Designing a nanobody against the sulfur carrier protein ThiS

The target is ThiS from Youngiibacter: MKASVRTYGATKDRLGGEKWLEVDVPEKTSIRELMQILGIADDEIMAIMSDGRFIDRNEHINEGDRLQLLPFIGGG

The starting nanobody is: QVKLQESGGGLVQPGESLTLSCAVSVRDFSKYLLGWYRQAPGKQREMVASIYDKSRIFYLDSVKGRFTVSRDNTKNTVKLQMNSLKPEDTAIYYCNAFRPGTRGATTYWGQGTQVTVSS

Predicted complex (target, then binder):
Amino acid sequence: MKASVRTYGATKDRLGGEKWLEVDVPEKTSIRELMQILGIADDEIMAIMSDGRFIDRNEHINEGDRLQLLPFIGGG
Amino acid sequence: QVKLQESGGGLVQPGESLTLSCAVSVRDFSKYLLGWYRQAPGKQREMVASIYDKSRIFYLDSVKGRFTVSRDNTKNTVKLQMNSLKPEDTAIYYCNAFRPGTRGATTYWGQGTQVTVSS
């Protein structure tokens, strides 16, 4: 199933910039599992946003989701 | 009861400036990450600028050098100075207060203020 992912700050380089990256993942994949696939450590992400709402990273990804991984702000 | 109230939006021509302000009625204001997000029609809400303190400030690449975020912990306000505005900056701008460091973190949104940039 297909979803889109965006991130900001220092983590954006893992996704090739601030643009939306399309991903194809198995059904019942959690956001945390998607982060593992993308090489983004759990402690690099402060919050996850979907449709303007902050959601739990243990939630499953749905078809057509647009997920934003918000890193901790600041620091090198 | 927590309230976030944005102000300062409006209609401007390209190259003009606007200052957005948000009054935030939270306890322990200094412990919150304050931020400005924007949402244009048909697009996802995106993080524009965020500020925790003078050392921890974020800007979206497309607004760096044009926008400046600041906070006043004595007045419980966060501001966004928007210079050299472009049509692509047209959106509803939302204030957000986010308390980091916990899962299911405490977060609050304002109702938004419209910024329209046209020629």

Every structure and binding effect described here is computed, not measured. Residues are numbered sequentially along each chain, without an antibody numbering scheme.

The site spans the target's sheet and neighbouring loops, including a hydrophobic patch of Met46, Ala47, Met49 and Phe54 and the C-terminal tail, Phe72 to Gly76. The nanobody uses its framework as well as its CDRs: its Glu46 and Asp61 form salt bridges with target Arg6 and Lys12, and its Met47 and Leu60 lie against target Tyr8. This design is the initial running best.

The first variant carries Arg56Leu in CDR2, and predicted affinity decreases sharply. Binder Arg56 lies along target Ile73 and Gly74, whereas with leucine the nanobody has no reliable placement. A shorter, branched hydrocarbon apparently cannot stand in for arginine against the tail.

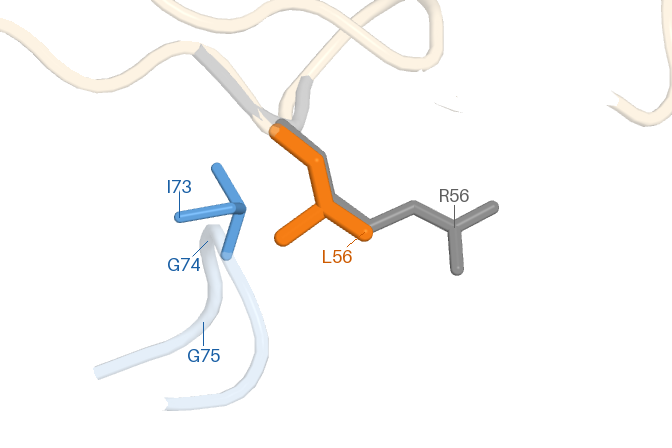
Arg56Leu overlaid on the earlier pose, with the old side chain in gray, the new one in orange and target Ile73, Gly74 and Gly75 in blue. Throughout, dashed lines are the polar contacts of just the one model drawn; only those that persist from model to model count as bonds in the text.

With Arg56Asn, predicted affinity is also far lower, and the binding mode is again uncertain. Since both a polar and a nonpolar replacement fail, arginine's reach or charge may matter, although it has no salt bridge to lose. Arg56 stays.

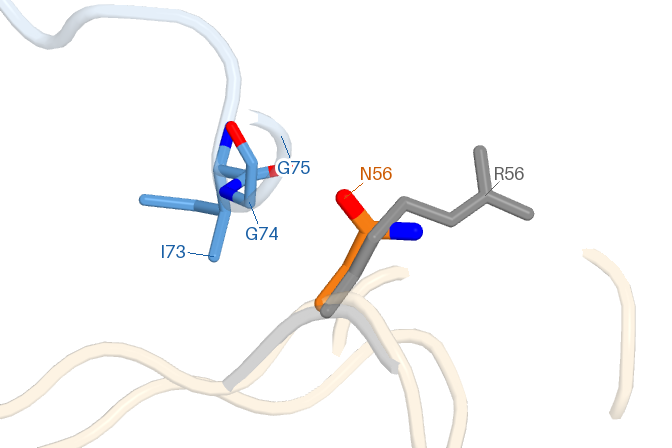
Arg56Asn overlaid on the earlier pose, beside target Ile73, Gly74 and Gly75.

Combining Leu33Ser, Ile57Val, Phe58Arg and Thr107Pro is predicted to destabilize the complex severely. In the running best, binder Leu33 contacts target Met46 and Ile73, binder Phe58 covers target Tyr8, Gly9 and Ile73, and binder Thr107 meets target Phe54. Putting polar groups on these largely nonpolar surfaces is a plausible cause, but there is no dependable structure, and no substitution can be singled out.

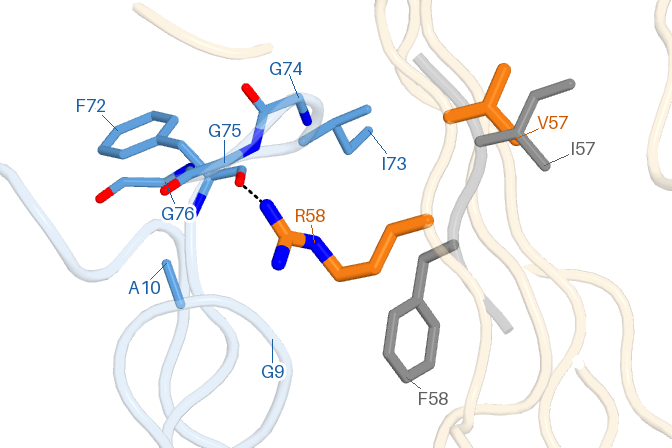
Phe58Arg and Ile57Val, with target Gly9, Ala10 and Phe72 to Gly76.

Next come Ile57Gln, Gly104Asn, Thr106Glu and Thr107Ala, and predicted affinity increases. In CDR3, Asn104 reaches target Phe54 where glycine made no lasting contact, and Ala107 still rests on that ring. Binder position 57 continues to graze target Ile73, while 106 stays unengaged. Elsewhere, binder Arg103 gains a salt bridge to target Asp56, binder Gln44 hydrogen-bonds to target Asp51, and binder Tyr52 takes over from Arg56 on target Ile73. The credit cannot be divided, and all four substitutions enter the running best.

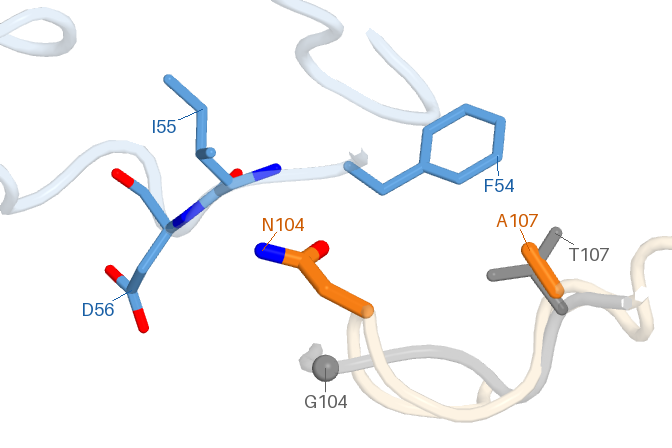
Gly104Asn and Thr107Ala, with target Phe54, Ile55 and Asp56.

With Asn96Leu, at the base of CDR3, the modelled interface deteriorates badly. The asparagine only brushes target Phe54, yet the variant cannot be placed with confidence. So slight a contact does not explain the loss; perhaps Asn96 supports the shape of the loop.

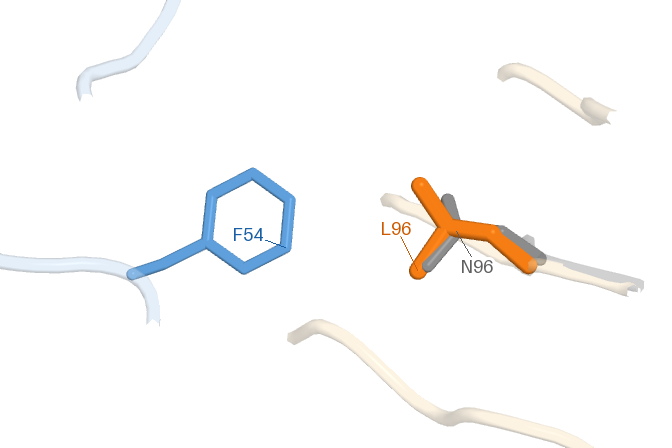
Asn96Leu beside target Phe54.

Leu33Gly, in CDR1, gives much lower predicted affinity. Glycine gives up leucine's contacts with target Met46 and Ile73, and the binder also loses its Tyr52 contact and Arg103 salt bridge. The leucine probably fills a hydrophobic space between the target's sheet and tail, and it is retained.

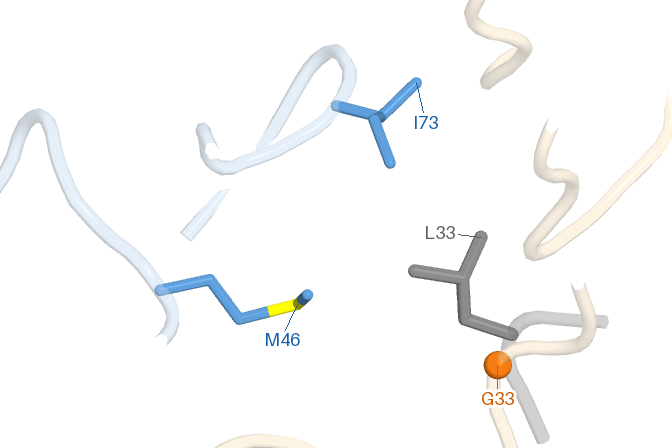
Leu33Gly with target Met46 and Ile73.

When Tyr52Phe, Gln57Glu, Phe58Tyr and Ala107Val are made together, predicted affinity decreases steeply. Binder Tyr58 keeps the old ring's contacts and adds a hydrogen bond to target Glu18, while the contacts at 57 and 107 are unchanged. However, binder Phe52 leaves target Ile73, and the Arg103 salt bridge disappears. The cause is unclear, but an extra hydrogen bond evidently does not guarantee a gain.

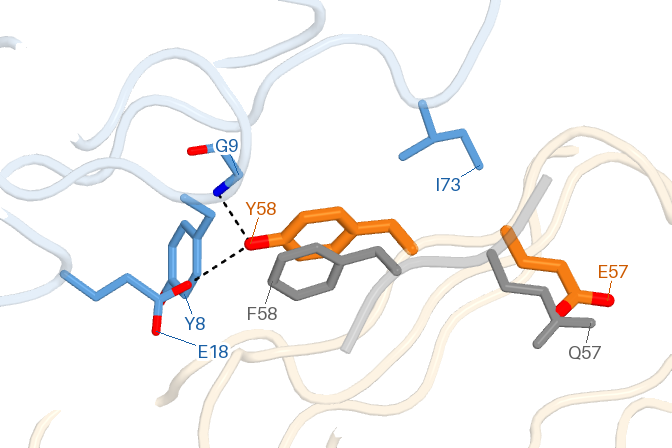
Phe58Tyr and Gln57Glu, with target Tyr8, Gly9, Glu18 and Ile73.

Gln57Phe is predicted to stabilize the complex and joins the running best. The new ring only skims target Ile73 and Gly74, little more than glutamine did. Further away, binder Pro100 settles against target Met46, and binder Arg103 loses its salt bridge to target Asp56. The local contacts hardly account for the gain, which may be indirect.

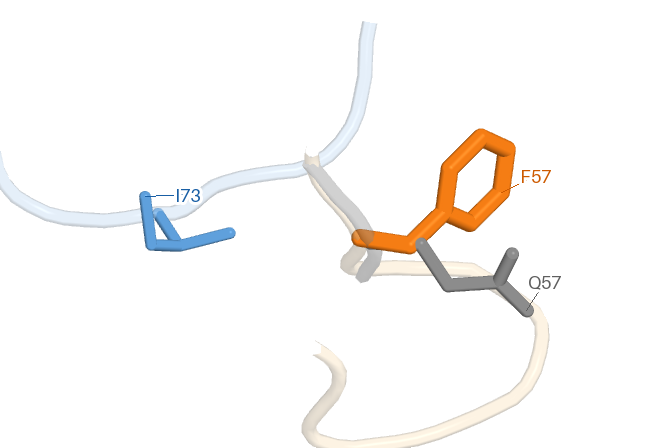
Gln57Phe beside target Ile73.

Tyr52Phe on its own leaves predicted affinity about the same. The contact with target Ile73 is lost, while binder Ser55 gains a backbone hydrogen bond to target Gly76 and binder Phe57 comes to rest on the same residue. These changes along the tail may offset each other. The running best keeps tyrosine.

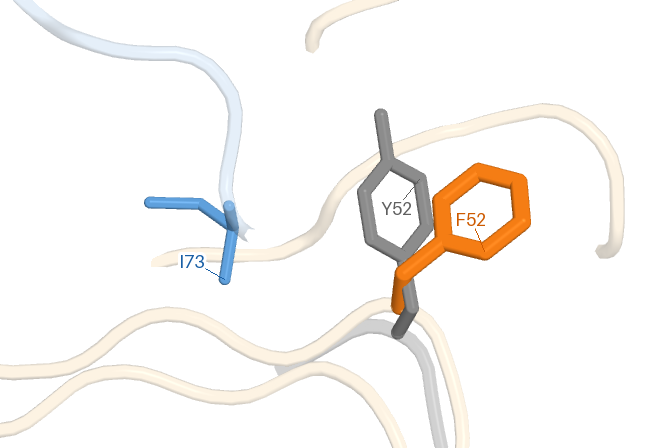
Tyr52Phe beside target Ile73.

Phe98Ile, in CDR3, makes no appreciable difference to predicted affinity and is not adopted. Isoleucine holds target Met46 and Phe54 but misses Ala47. Binder Trp109 gains a hydrogen bond to the backbone of target Gly52, while binder Arg45 and Tyr52 lose packing. This patch does not seem to require an aromatic partner.

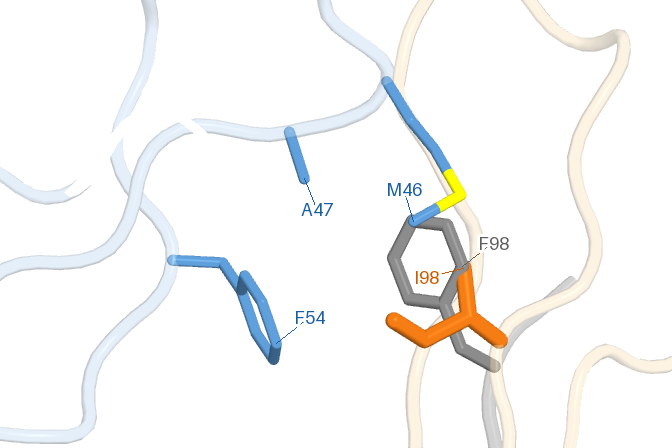
Phe98Ile with target Met46, Ala47 and Phe54.

For Arg56Lys, Phe57Leu, Phe58Leu and Asn96Leu together, predicted affinity is far lower. Binder Lys56 lies along target Ile73 and Gly74, and binder Leu96 meets target Phe54. Binder Leu58, though, touches target Pro71 and Ile73 and no longer covers Tyr8 and Gly9, and the binder's Gln44, Arg45 and Tyr52 lose interactions. Removing the ring at 58 may contribute, but Asn96Leu was already damaging alone.

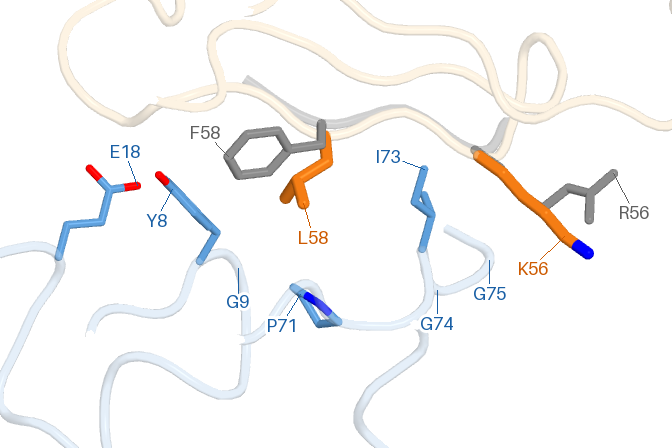
Phe58Leu and Arg56Lys, with target Tyr8, Gly9, Pro71, Ile73 and Gly74.

With Phe98Leu the modelled interface improves, and this variant becomes the running best. Leucine retains target Met46, Phe54 and the Ala47 contact that isoleucine missed. Binder Arg103 now lies against target Asp56 and restores its salt bridge, and binder Phe57 reaches target Gly76. Leucine may cover the patch with less bulk than phenylalanine, letting CDR3 seat more closely.

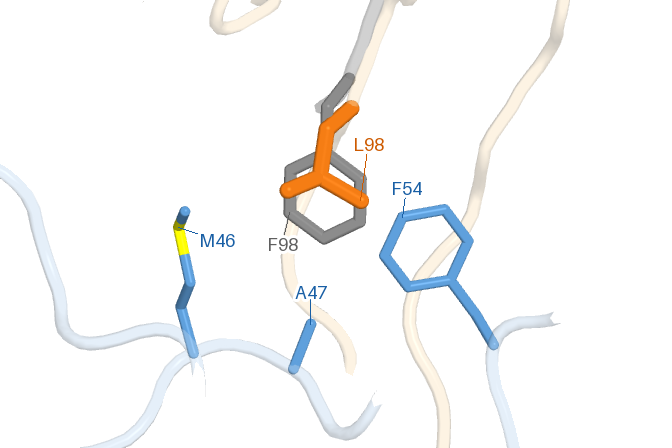
Phe98Leu with target Met46, Ala47 and Phe54.

After the reversion Asn104Gly, predicted affinity is essentially unchanged. By now binder Asn104 hydrogen-bonds to the backbone of target Phe54 and Ile55 and lies against Ile55 and Asp56; glycine makes only glancing contacts. Binder Tyr52, Leu98 and Pro100 lose some packing too. Binder Arg103 finds a salt bridge with target Asp42, which may compensate, although it also approaches the positive target Arg32 and Arg57. Asn104 is kept but appears dispensable.

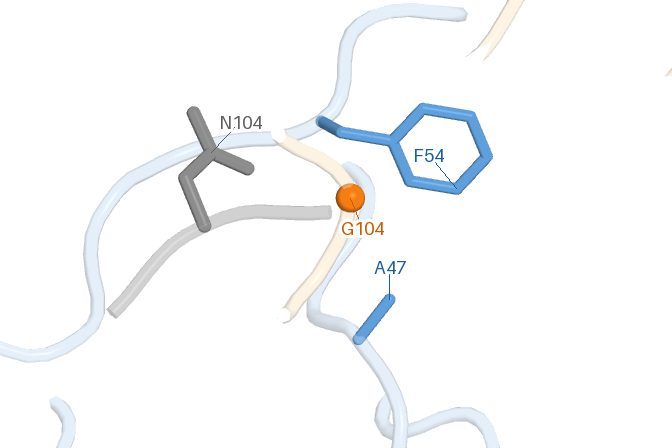
Asn104Gly, with the earlier binder overlaid on the new pose near target Ala47 and Phe54.

The set Phe57Ile, Phe58Asp, Arg103Gly and Asn104Ile is predicted to destabilize the complex greatly. Binder Asp58 hydrogen-bonds to the backbone of target Gly9 but abandons Tyr8, and binder Ile57 loses target Gly76. In CDR3, the salt bridge from 103 and the hydrogen bonds from 103 and 104 vanish. Both loops give up interactions, so the damage may well be shared.

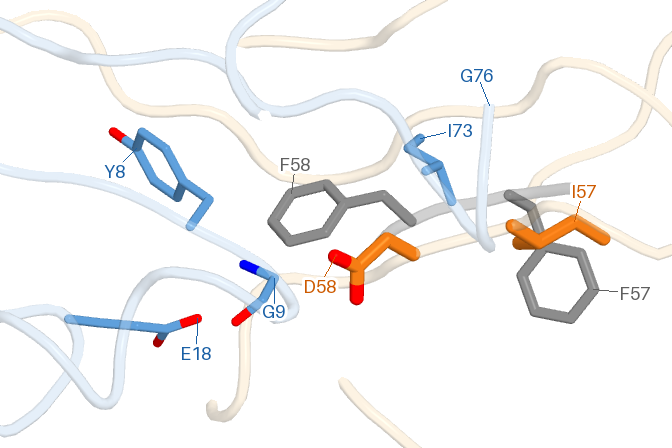
Phe58Asp and Phe57Ile, with target Tyr8, Gly9, Glu18, Ile73 and Gly76.

Ser55Gln, in CDR2, leaves predicted affinity roughly level and is not carried forward. Serine lightly touches target Gly74 to Gly76, whereas glutamine makes a hydrogen bond with Gly76. That bond joins the two backbones, so the longer side chain probably adds little of its own.

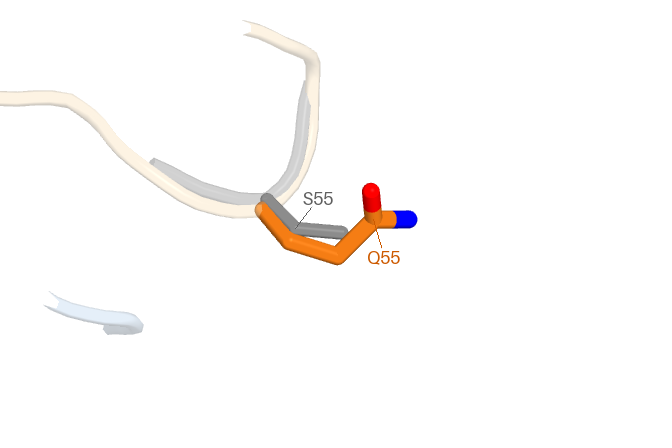
Ser55Gln, with no target residue near enough to be drawn.

Ser55Arg, Phe57Glu, Pro100Leu and Asn104Asp together make the modelled interface deteriorate severely. No trustworthy arrangement emerges. In the running best, binder Pro100 fits against target Met46 and Phe72, Phe57 against target Gly76, and Asn104 against target Asp56. The new carboxylates might be repelled by that aspartate and by the target's C-terminus, though neither is tested separately.

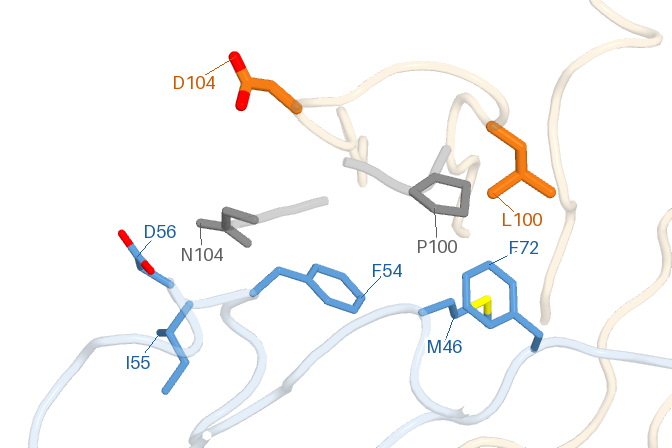
Asn104Asp and Pro100Leu overlaid on the earlier pose, with target Met46, Phe54, Ile55, Asp56 and Phe72.

With Ser55Asp, Arg56Lys, Phe57Asn and Leu98Ile, predicted affinity decreases by a wide margin. Binder Lys56 preserves the contact with target Gly74, but Asp55 and Asn57 scarcely engage the tail, and Ile98 again misses target Ala47. Binder Gln44, Arg45 and Arg103 also lose contacts. Several modest losses may be adding up.

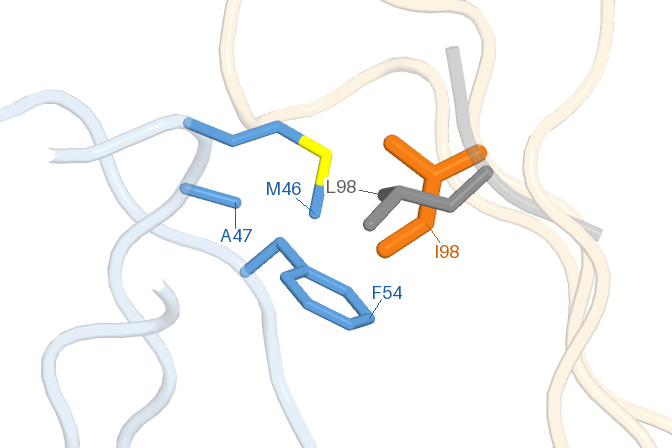
Leu98Ile with target Met46, Ala47 and Phe54.

A variant bearing Leu33Phe, Arg56Tyr, Phe58Asp and Leu98Val has much lower predicted affinity. It alters side chains that contact the target's hydrophobic patch, its tail and its Tyr8 loop all at once. Its position on the target is unresolved, so the individual effects cannot be read.

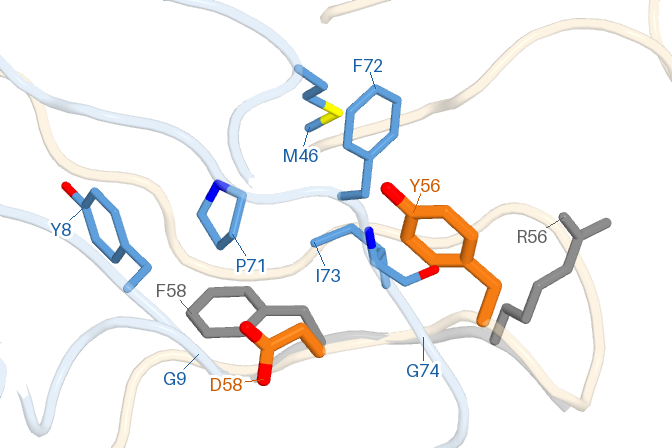
Phe58Asp and Arg56Tyr overlaid on the earlier pose, with target Tyr8, Gly9, Met46 and Pro71 to Gly74.

The best design overall carries Ile57Phe, Phe98Leu, Gly104Asn, Thr106Glu and Thr107Ala. Its predicted affinity is far higher than that of the starting nanobody, and its interface is modelled with confidence.

Its sequence is: QVKLQESGGGLVQPGESLTLSCAVSVRDFSKYLLGWYRQAPGKQREMVASIYDKSRFFYLDSVKGRFTVSRDNTKNTVKLQMNSLKPEDTAIYYCNALRPGTRNAEAYWGQGTQVTVSS

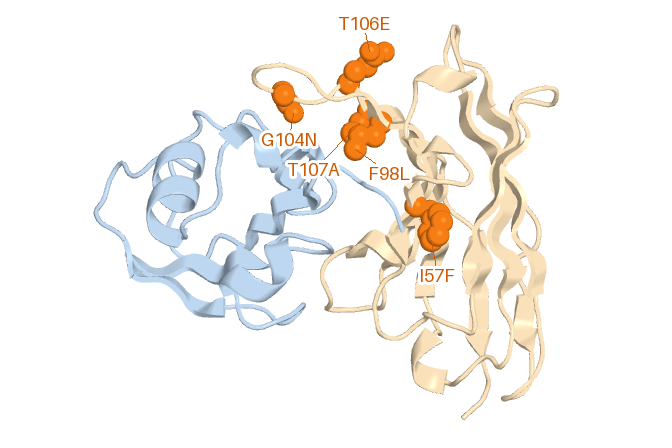
The final complex, with the target in pale blue, the binder in pale orange and the side chains that differ from the start as orange spheres.

Against this target, the predictions favor well-fitted nonpolar side chains on the patch around Met46, Ala47 and Phe54. On the binder that means leucine at 33 and leucine at 98, where it outperforms phenylalanine while isoleucine only matches it, with Pro100, Ala107 and Trp109 alongside. At the polar rim, binder Arg103 pairs with target Asp56, although one improvement came despite losing that pair, and position 104 accepts either asparagine or glycine.

Along the target's tail and Tyr8 loop, the predictions favor arginine at binder position 56 and phenylalanine at 57 and 58, though the case for Phe58 rests only on combined substitutions. Tyr52Phe and Ser55Gln are tolerated. The framework supplies the rest, with Tyr37 on target Met49 and Leu70, Met47 and Leu60 on target Tyr8, hydrogen bonds from Gln44 and Arg45, and the acidic Glu46 and Asp61 opposite target Arg6 and Lys12; these positions were never varied. The clearest things to avoid are removing the side chain at 33, shortening Arg56 to leucine or asparagine, and putting leucine at 96. Charged residues at 57 or 58 also deserve caution, since every combination containing one had much lower predicted affinity.